Minibinder variants against 1-acyl-sn-glycerol-3-phosphate acyltransferase

The target is a bacterial 1-acyl-sn-glycerol-3-phosphate acyltransferase.

Target sequence: MFYTFAINFVQVILTIIGGRLQVQNKDKIPEAPFVVVSTHTSWMEILYLGFAIKPLQIHYMAKQELFKTKSLNWLMRHLNAFPVNRENPGPSAIKLPIRLLKDGKVVGIFPSGTRKSAGLHLKRGAVTVALKGKVPILPAVYDGPKTVGELFKRKKVIIRFGDPIPFNEKDIDQKELLEIKSEEVLKTFERLQAEIDETKGK

Starting binder sequence: HPSAGELGFMARAVAELFARMARAEREEGDAASLFSGNPGWDKVSEHPEIEERLIDVILDAEDDDIDDDAFRELFRLAAQ

Backbone model:
């Protein structure tokens, strides 16, 4: 109840301030649980993913500093964000996502903390969580504002989903399977971005 | 159905989020890291041998019974 209200409230605000959201390939969203991965080009991407995937609810890890004030803590927790300590991470950064997946939830994990490194090597942590949780990966690409200032230019925002990537292969070593699926996610990001560019005439 | 007071609180929360993000963009050049999915994995990925060992610890565990001591030690080694 509170998630649906909070996410819809934020969406109304962003619809007024920013550009219109276009969701592509929404029919590719599988039944929960699954891991959503994206190229992580903007913090706003997380909010727009939440809009695009309704009525499903995405859970995200966020830095503990976003939970320090009463109002931010309230908002973040109602948007299903949970705090992590980036400077001294422990096993909970892996255990909590896995537990959420086992509870039938959707978890959003971004393979890179920086835009520069996101395309070179898929950070294997997100794929490892999906493999350990025995759930598919739903790849998504965000094409939209990267800063608060760009948001006000009201350019169209696009979220494009790819086909879910399962871990069904039983005759492949788990670490080899992880590498294969990590590469598949990377190729999928590249294909999805190219498809978005075609719809925009880039 | 929320009251006017609850809507006001929510609006302040959203405004505070945007102000915090705008400040991070200005001062740090980027706010995307505030929603990092795997904290510390950036440092681990710089050390492929440590990353492989960490993946082994995670995959070898029964369900989510991950060896906390091994996990923390590998992160510590990657952070030095």
């Amino acid at each position: 109840m509170f998630y649906t209200f909070a996410i819809n409230f934020v969406q109304v605000i962003l619809t007024i301030i920013g550009g219109r959201l276009q969701v592509q390939n929404k029919d590719k969203i599988p039944e929960a649980p699954f891991v959503v991965v994206s190229t992580h080009t903007s913090w706003m991407e997380i909010l727009y993913l939440g809009f695009a995937i309704k009525p499903l609810q995405i859970h995200y890890m966020a830095k503990q500093e976003l939970f320090k004030t009463k109002s931010l803590n309230w908002l973040m927790r109602h948007l299903n964000a949970f705090p992590v300590n980036r400077e001294n991470p422990g096993p909970s950064a892996i255990k909590l996502p896995i537990r959420l997946l086992k509870d039938g939830k959707v978890v959003g994990i971004f393979p890179s903390g920086t835009r520069k490194s996101a395309g070179l090597h898929l950070k294997r942590g997100a794929v490892t969580v999906a493999l350990k949780g025995k759930v598919p990966i739903l790849p998504a690409v965000y094409d939209g504002p990267k800063t608060v200032g760009e948001l006000f230019k009201r350019k169209k925002v696009i979220i494009r989903f790819g086909d879910p990537i399962p871990f069904n292969e039983k005759d492949i070593d788990q670490k080899e399977l992880l590498e294969i699926k990590s590469e598949e996610v990377l190729k999928t990001f590249e294909r999805l971005q190219a498809e978005i560019d075609e719809t925009k005439g880039k | 159905h929320p009251s006017a007071g609850e809507l006001g609180f929510m609006a302040r929360a959203v405004a505070e989020l945007f102000a915090r993000m705008a400040r991070a963009e200005r001062e740090e050049g980027d706010a995307a890291s505030l929603f990092s999915g795997n904290p510390g994995w950036d440092k681990v990925s710089e050390h492929p041998e440590i990353e492989e060992r960490l993946i082994d610890v995670i995959l070898d565990a029964e369900d989510d019974d991950i060896d906390d001591d091994a996990f923390r030690e590998l992160f510590r080694l990657a952070a030095q």

All structures, and all gains, losses or ties in binding, are computed rather than measured.

The first mutant carries V14K and G29W. Binder Val14, in helix 1, rests against target Phe9 and Ile13, while loop residue Gly29 has no stable contact. With these on the binder, predicted binding is down against the start, which remains the working design. The pose shifts, Lys14 keeps only Ile13, and Trp29 grazes the target. A charge probably suits this hydrophobic patch poorly, though neither mutation is tested alone.

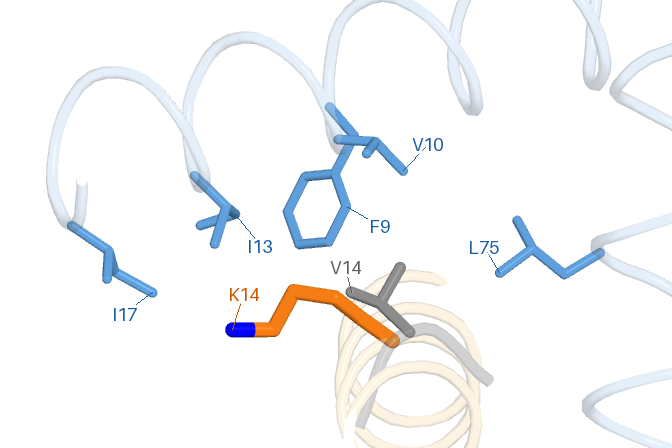
V14K near target Phe9, Val10, Ile13, Ile17 and Leu75, with the old side chain gray, the new one orange and target residues blue. Each close-up shows one of several predicted models, with close polar atoms joined by dashes; only those that persist from model to model count as bonds in the text.

G37W and D63A alter binder loops. Gly37 skims target Met61, Ile109 and Phe110, while Asp63 pairs with target Lys102 and hydrogen-bonds to Lys132 through its backbone. With both, the binder is expected to bind much as before. Trp37 settles among target Met61, Ile94, Ile109 and Gly125, and Ala63 trades its polar bonds for contact with target Ile98. Gain and loss may cancel, and neither mutation is kept.

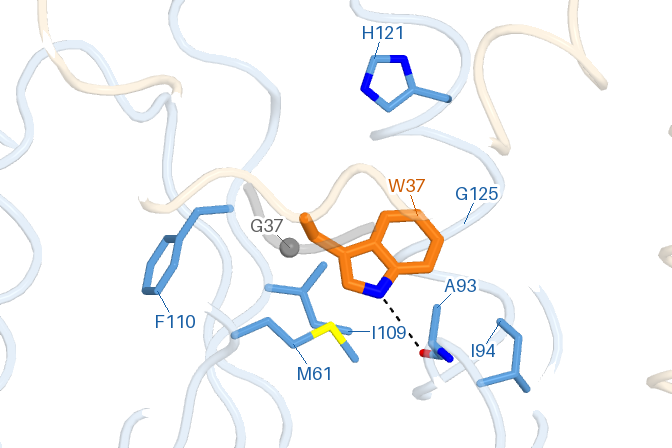
G37W near target Met61, Ala93, Ile94, Ile109, Phe110 and Gly125.

L7P and A22S fall in binder helix 1, where Leu7 touches target Phe9 and Ala22 touches target Val148. Introduced into the working design, they produce almost no net change in predicted binding and are set aside. Neither new residue holds a contact, suggesting that the old ones contribute little.

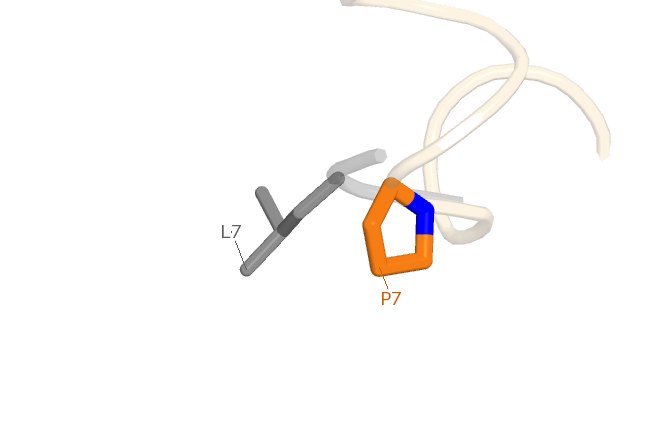
L7P, with the old binder overlaid on the new pose and no target residue near enough to draw.

Next come R20E and L34Y. Binder Arg20, in helix 1, forms a salt bridge with target Glu65, and Leu34, in helix 2, lies against target Lys63, Glu65 and Leu66. Following these mutations, the target is predicted to be bound better, and this becomes the working design. Glu20 touches target Leu66, while Tyr34 retains Leu66 and a backbone hydrogen bond with Lys63. An acid may suit the nearby target lysines, but the contacts do not clearly explain the gain.

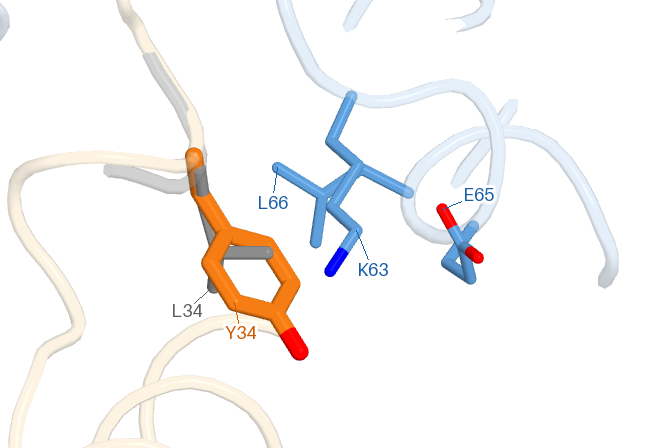
L34Y near target Lys63, Glu65 and Leu66.

A32L and D42S lie in binder helices 2 and 3. Ala32 meets target His40 and Ser42, and Asp42 brushes target Ser112 and Thr114. With this pair on the binder, computed binding is flat, and the working design stands. Leu32 preserves a backbone hydrogen bond to His40 and adds target Thr41, while Ser42 of the binder hardly engages. There seems to be room for leucine, with little reward.

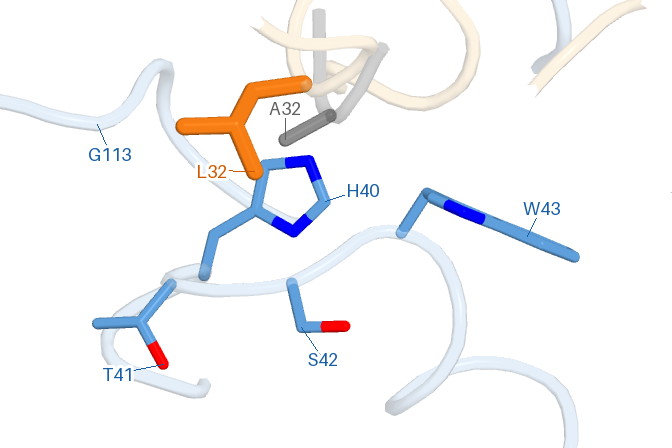
A32L near target His40, Thr41, Ser42 and Trp43.

E51D and E62Q replace binder Glu51, which pairs with target Arg124 from helix 4, and loop residue Glu62, which grazes target Lys132. The mutant is predicted to bind less avidly and is dropped. Asp51 has no lasting contact, and Gln62 only brushes target Lys95. The shorter acid probably cannot reach the arginine.

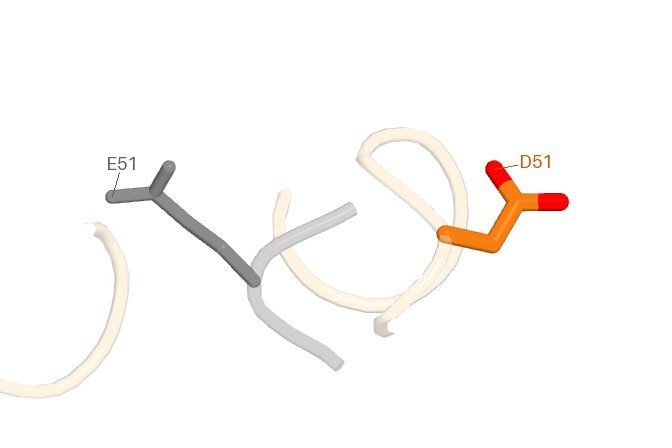
E51D, with the old binder overlaid on the new pose and no target residue near enough to draw.

A11V and F35D affect binder helices 1 and 2. Ala11 skims target Phe9, while Phe35 sits among target Trp43, Ile46, Tyr60, Ala62, Leu66 and Met76. Introduced into the working design, they produce a loss in predicted binding and are not kept. Val11 stays peripheral, and Asp35 touches only target Arg86. Emptying the hydrophobic pocket is the likely cost.

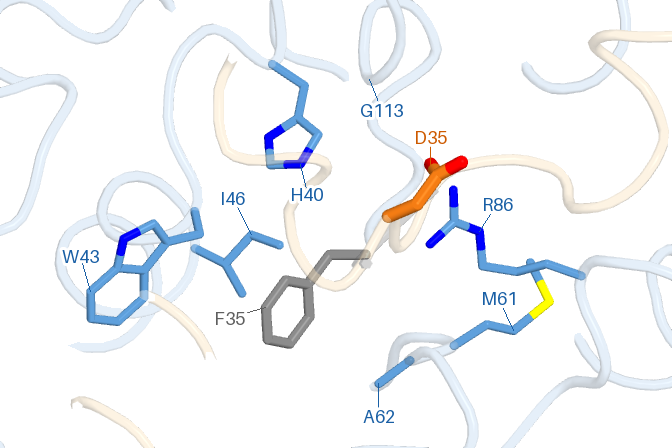
F35D near target Trp43, Ile46, Ala62 and Arg86.

E51K and I58F both sit in binder helix 4. Glu51 makes its salt bridge with target Arg124, and Ile58 rests on target Ile94, Thr128 and Lys132, with a hydrogen bond from its backbone to that lysine. Following these mutations, the target is predicted to be bound worse than by the working design, which is retained. Lys51 puts a positive charge beside Arg124. Phe58 keeps the old side-chain contacts and reaches target Ile98, but loses the hydrogen bond. Turning an attraction into a repulsion is a likely cause, and the bulkier ring may also contribute.

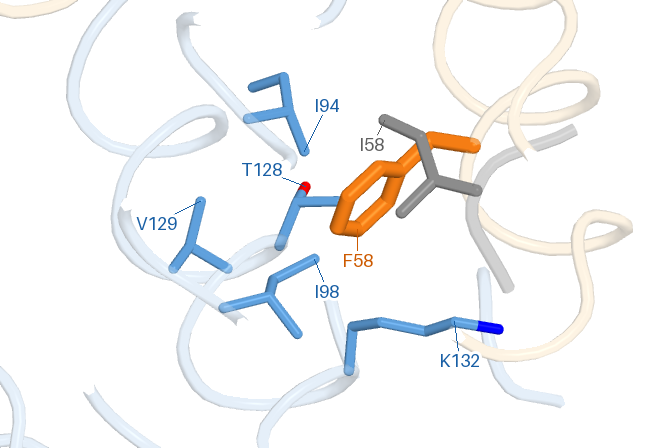
I58F near target Ile94, Ile98, Thr128, Val129 and Lys132.

E16D and M21E are in binder helix 1. Glu16 hydrogen-bonds to target Thr69 and Ser71, and Met21 lies against target Trp43 and Leu66. With these on the binder, modelled binding is down, so the working design stays. Asp16 retains the hydrogen bonds, whereas Glu21 leaves Leu66 and pairs with target Lys63. Nearby, binder Leu17 loses touch with target Leu75. The new salt bridge may be a poor substitute for nonpolar contact along this face of the helix.

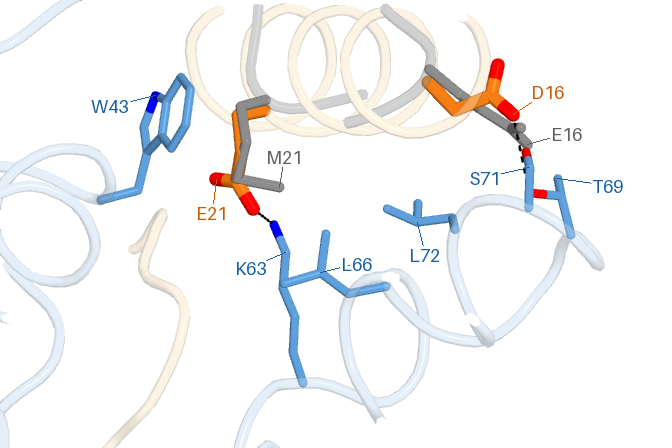
E16D and M21E near target Trp43, Lys63, Leu66, Thr69, Ser71 and Leu72.

E49K and E52D change two acids in binder helix 4. Glu49 has no regular partner on the target, while Glu52 lies along target Lys175 and forms a salt bridge with it. With this pair, the binder is expected to bind about as before, and neither mutation is carried forward. Lys49 likewise stays clear of the target, and Asp52 still pairs with Lys175. Position 49 seems to lie outside the interface, and at position 52 the length of the acid appears to matter less than at position 51.

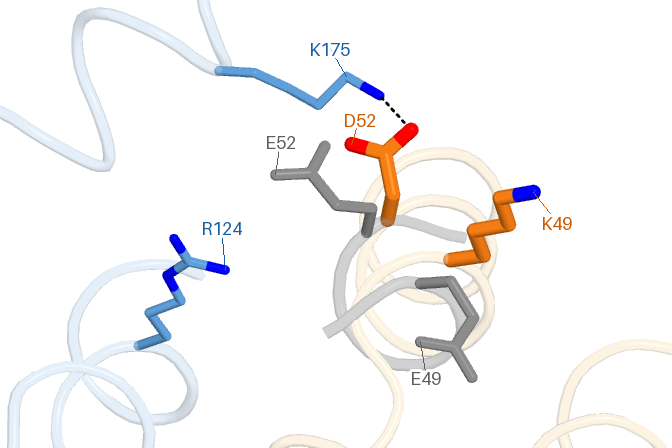
E52D and E49K, shown with target Arg124 and Lys175.

F9I and F71K replace phenylalanines near opposite ends of the binder chain. Binder Phe9, in helix 1, leans on target Ser71 and Trp74, and binder Phe71, in helix 5, covers target Gly90, Pro91 and Ile94. Introduced into the working design, the mutations produce a large loss in predicted binding and are discarded. The pose shifts, Ile9 holds no contact, and Lys71 keeps only Pro91 while bringing its charge close to target Lys95. The salt bridge from binder Glu51 to target Arg124 also disappears. Lost hydrophobic contact at two separate sites, together with charge repulsion, could explain the size of the drop, but the share of each mutation is unknown.

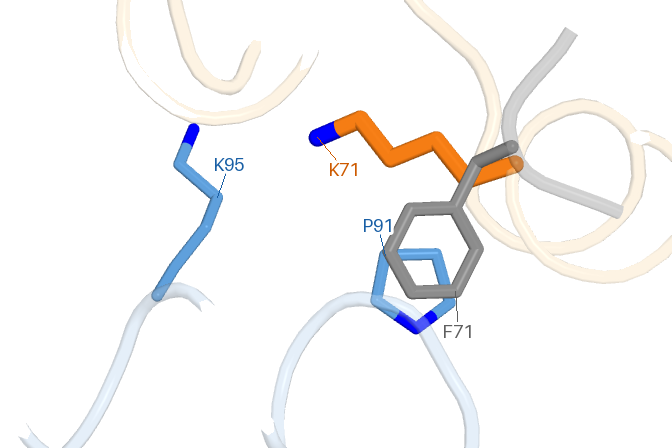
F71K near target Pro91 and Lys95, with the old binder overlaid on the new pose.

Another mutant combines E16L with E51D. Binder Glu16 supplies the hydrogen bonds from helix 1 to target Thr69 and Ser71, and Glu51 the salt bridge from helix 4 to target Arg124. Following these mutations, the target is expected to be bound worse, and the working design is unchanged. The binder moves on the target, Leu16 merely skims Ser71 and Leu72, and Asp51 again finds no partner. A leucine side chain cannot make those hydrogen bonds, but E51D also appears in an earlier mutant with lower predicted binding, so the loss cannot be assigned to E16L.

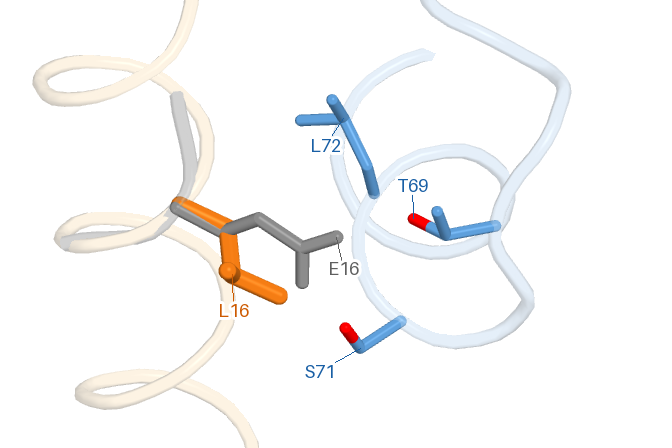
E16L near target Thr69, Ser71 and Leu72.

E52S and F71I fall in binder helices 4 and 5. Glu52 pairs with target Lys175, and Phe71 lies over target Gly90, Pro91 and Ile94. With these on the binder, predicted binding is up, and both join the working design. Ser52 hydrogen-bonds to Lys175 through both its side chain and its backbone. Ile71 rests on target Pro91, Ile94 and Lys95, and binder Leu54 now reaches Ile94 too, although binder Asp63 and Asp64 lose salt bridges. A small polar residue seems able to satisfy Lys175 without a charge, and position 71 may need nonpolar character more than an aromatic ring. Either mutation, or both, could be behind the gain.

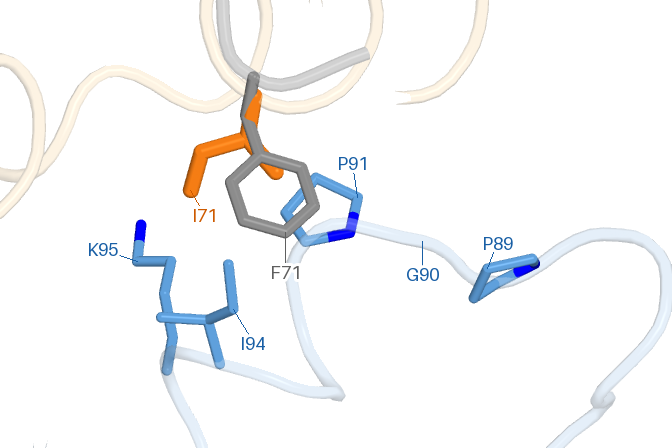
F71I near target Pro89, Gly90, Pro91, Ile94 and Lys95.

V14Y and S45N alter binder helices 1 and 3. Val14 touches target Phe9 and Ile13, and Ser45 touches target His121. With both, the binder is predicted to bind about as avidly as the working design, which stays in place. Tyr14 spreads across target Phe9, Val10, Leu75 and Leu79 and hydrogen-bonds to the backbone of Ala6, while Asn45 keeps His121. Further along helix 1, binder Phe18 loses target Leu151 and binder Ala22 loses target Val148. The hydrophobic patch appears to accept a large uncharged side chain, with its added contacts perhaps offset by those lost.

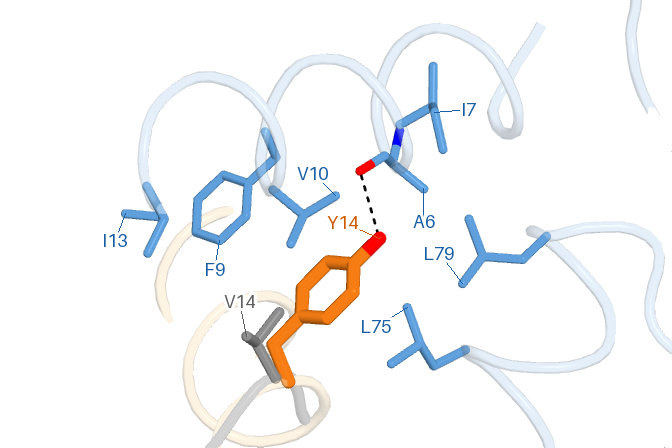
V14Y near target Ala6, Phe9, Val10, Ile13, Leu75 and Leu79.

F18L and N38P change binder helix 1 and the loop after helix 2. Phe18 contacts target Leu14, Trp43, Val148 and Leu151, while Asn38 sits only loosely near target residues including Met61, Ala93, Ile109 and Gly125. Introduced into the working design, they produce a gain in computed binding and are carried forward. Leu18 keeps only Trp43, whereas Pro38 fits against target Ile94, Ile109 and Gly125. Binder Glu28 also gains a salt bridge with target Lys63. Proline may suit this largely nonpolar surface better than asparagine and may stiffen the loop, though its effect is not separated from that of F18L.

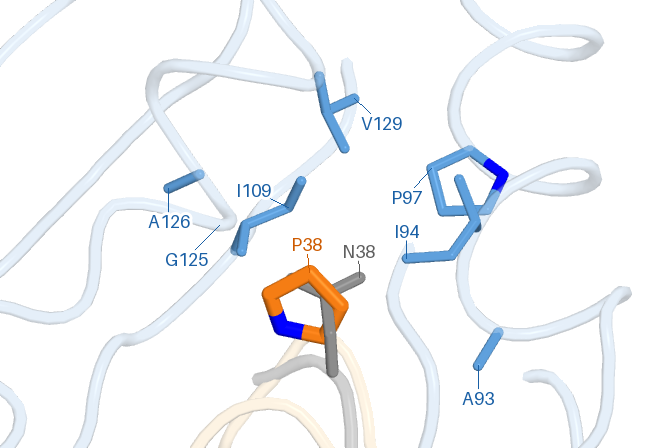
N38P near target Ala93, Ile94, Ile109, Gly125 and Val129.

M21L and P38F lie in the same helix and loop. Binder Met21 spans target Trp43 and Leu66, and Pro38 sits against target Ile94, Ile109 and Gly125. Following these mutations, the target is predicted to be bound worse, and they are not kept. Leu21 holds Trp43 but not Leu66, while Phe38 retains the partners of proline and adds target Val129. Binder Leu17 loses Trp43, and the salt bridge from binder Glu28 to target Lys63 is gone. Both replacements tried for Met21 give up Leu66, so its long nonpolar side chain may matter, but a bulkier residue in a less rigid loop could also be responsible.

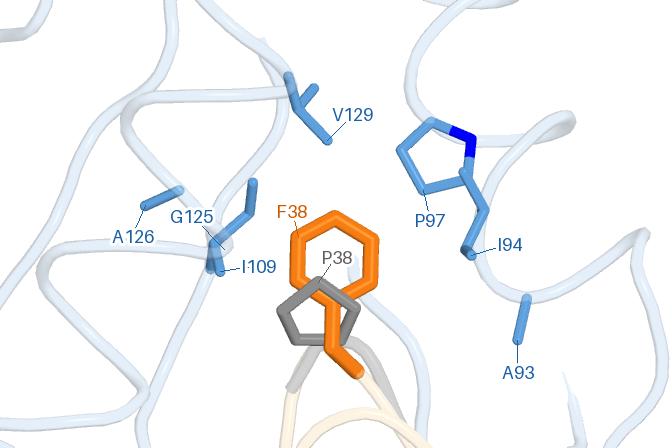
P38F near target Ala93, Ile94, Ile109, Gly125 and Val129.

The best design overall carries F18L, R20E, L34Y, N38P, E52S and F71I. It is predicted to bind far better than the start, and its interface is modelled with confidence.

Final binder sequence: HPSAGELGFMARAVAELLAEMARAEREEGDAASYFSGPPGWDKVSEHPEIESRLIDVILDAEDDDIDDDAIRELFRLAAQ

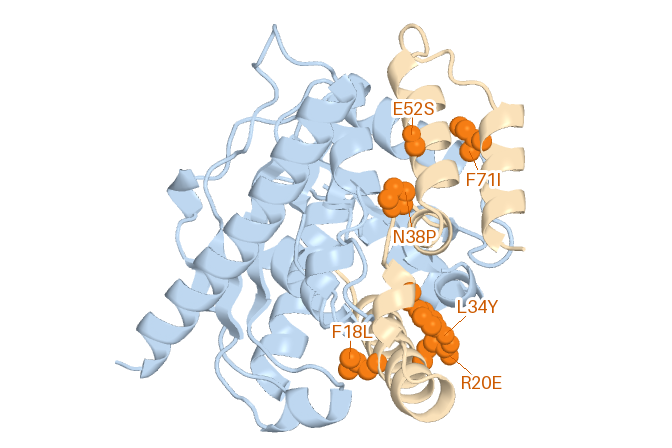
The whole final complex, with the target pale blue, the binder pale orange and the side chains that differ from the start as orange spheres.

The predictions favor a binder that covers two largely hydrophobic regions of this target. Around target Trp43, Leu66 and Met76, they favor a large nonpolar residue such as phenylalanine at binder position 35, supported by Leu17 and the long side chain of Met21. Binder Phe9 and an uncharged residue at position 14 extend this surface along helix 1. Around target Pro91, Ile94, Ile109 and Gly125, they favor compact nonpolar residues, as in binder Pro38, Ile58 and Ile71, alongside Trp41. Binder Leu18, Glu20 and Tyr34 also belong to the favored combination, although each predicted gain comes from a pair of mutations and none is credited to a single one.

Among polar contacts, the predictions favor a full-length glutamate at binder position 51 to reach target Arg124, a hydrogen-bonding side chain at 16 for target Thr69 and Ser71, and a polar residue at 52 for target Lys175, where serine is enough. They disfavor mutants that put charge at binder positions 14, 21, 35 or 71, that shorten or reverse the acid at 51, or that place phenylalanine at 38 or 58. Extra contact from a larger side chain does not by itself assure better predicted binding.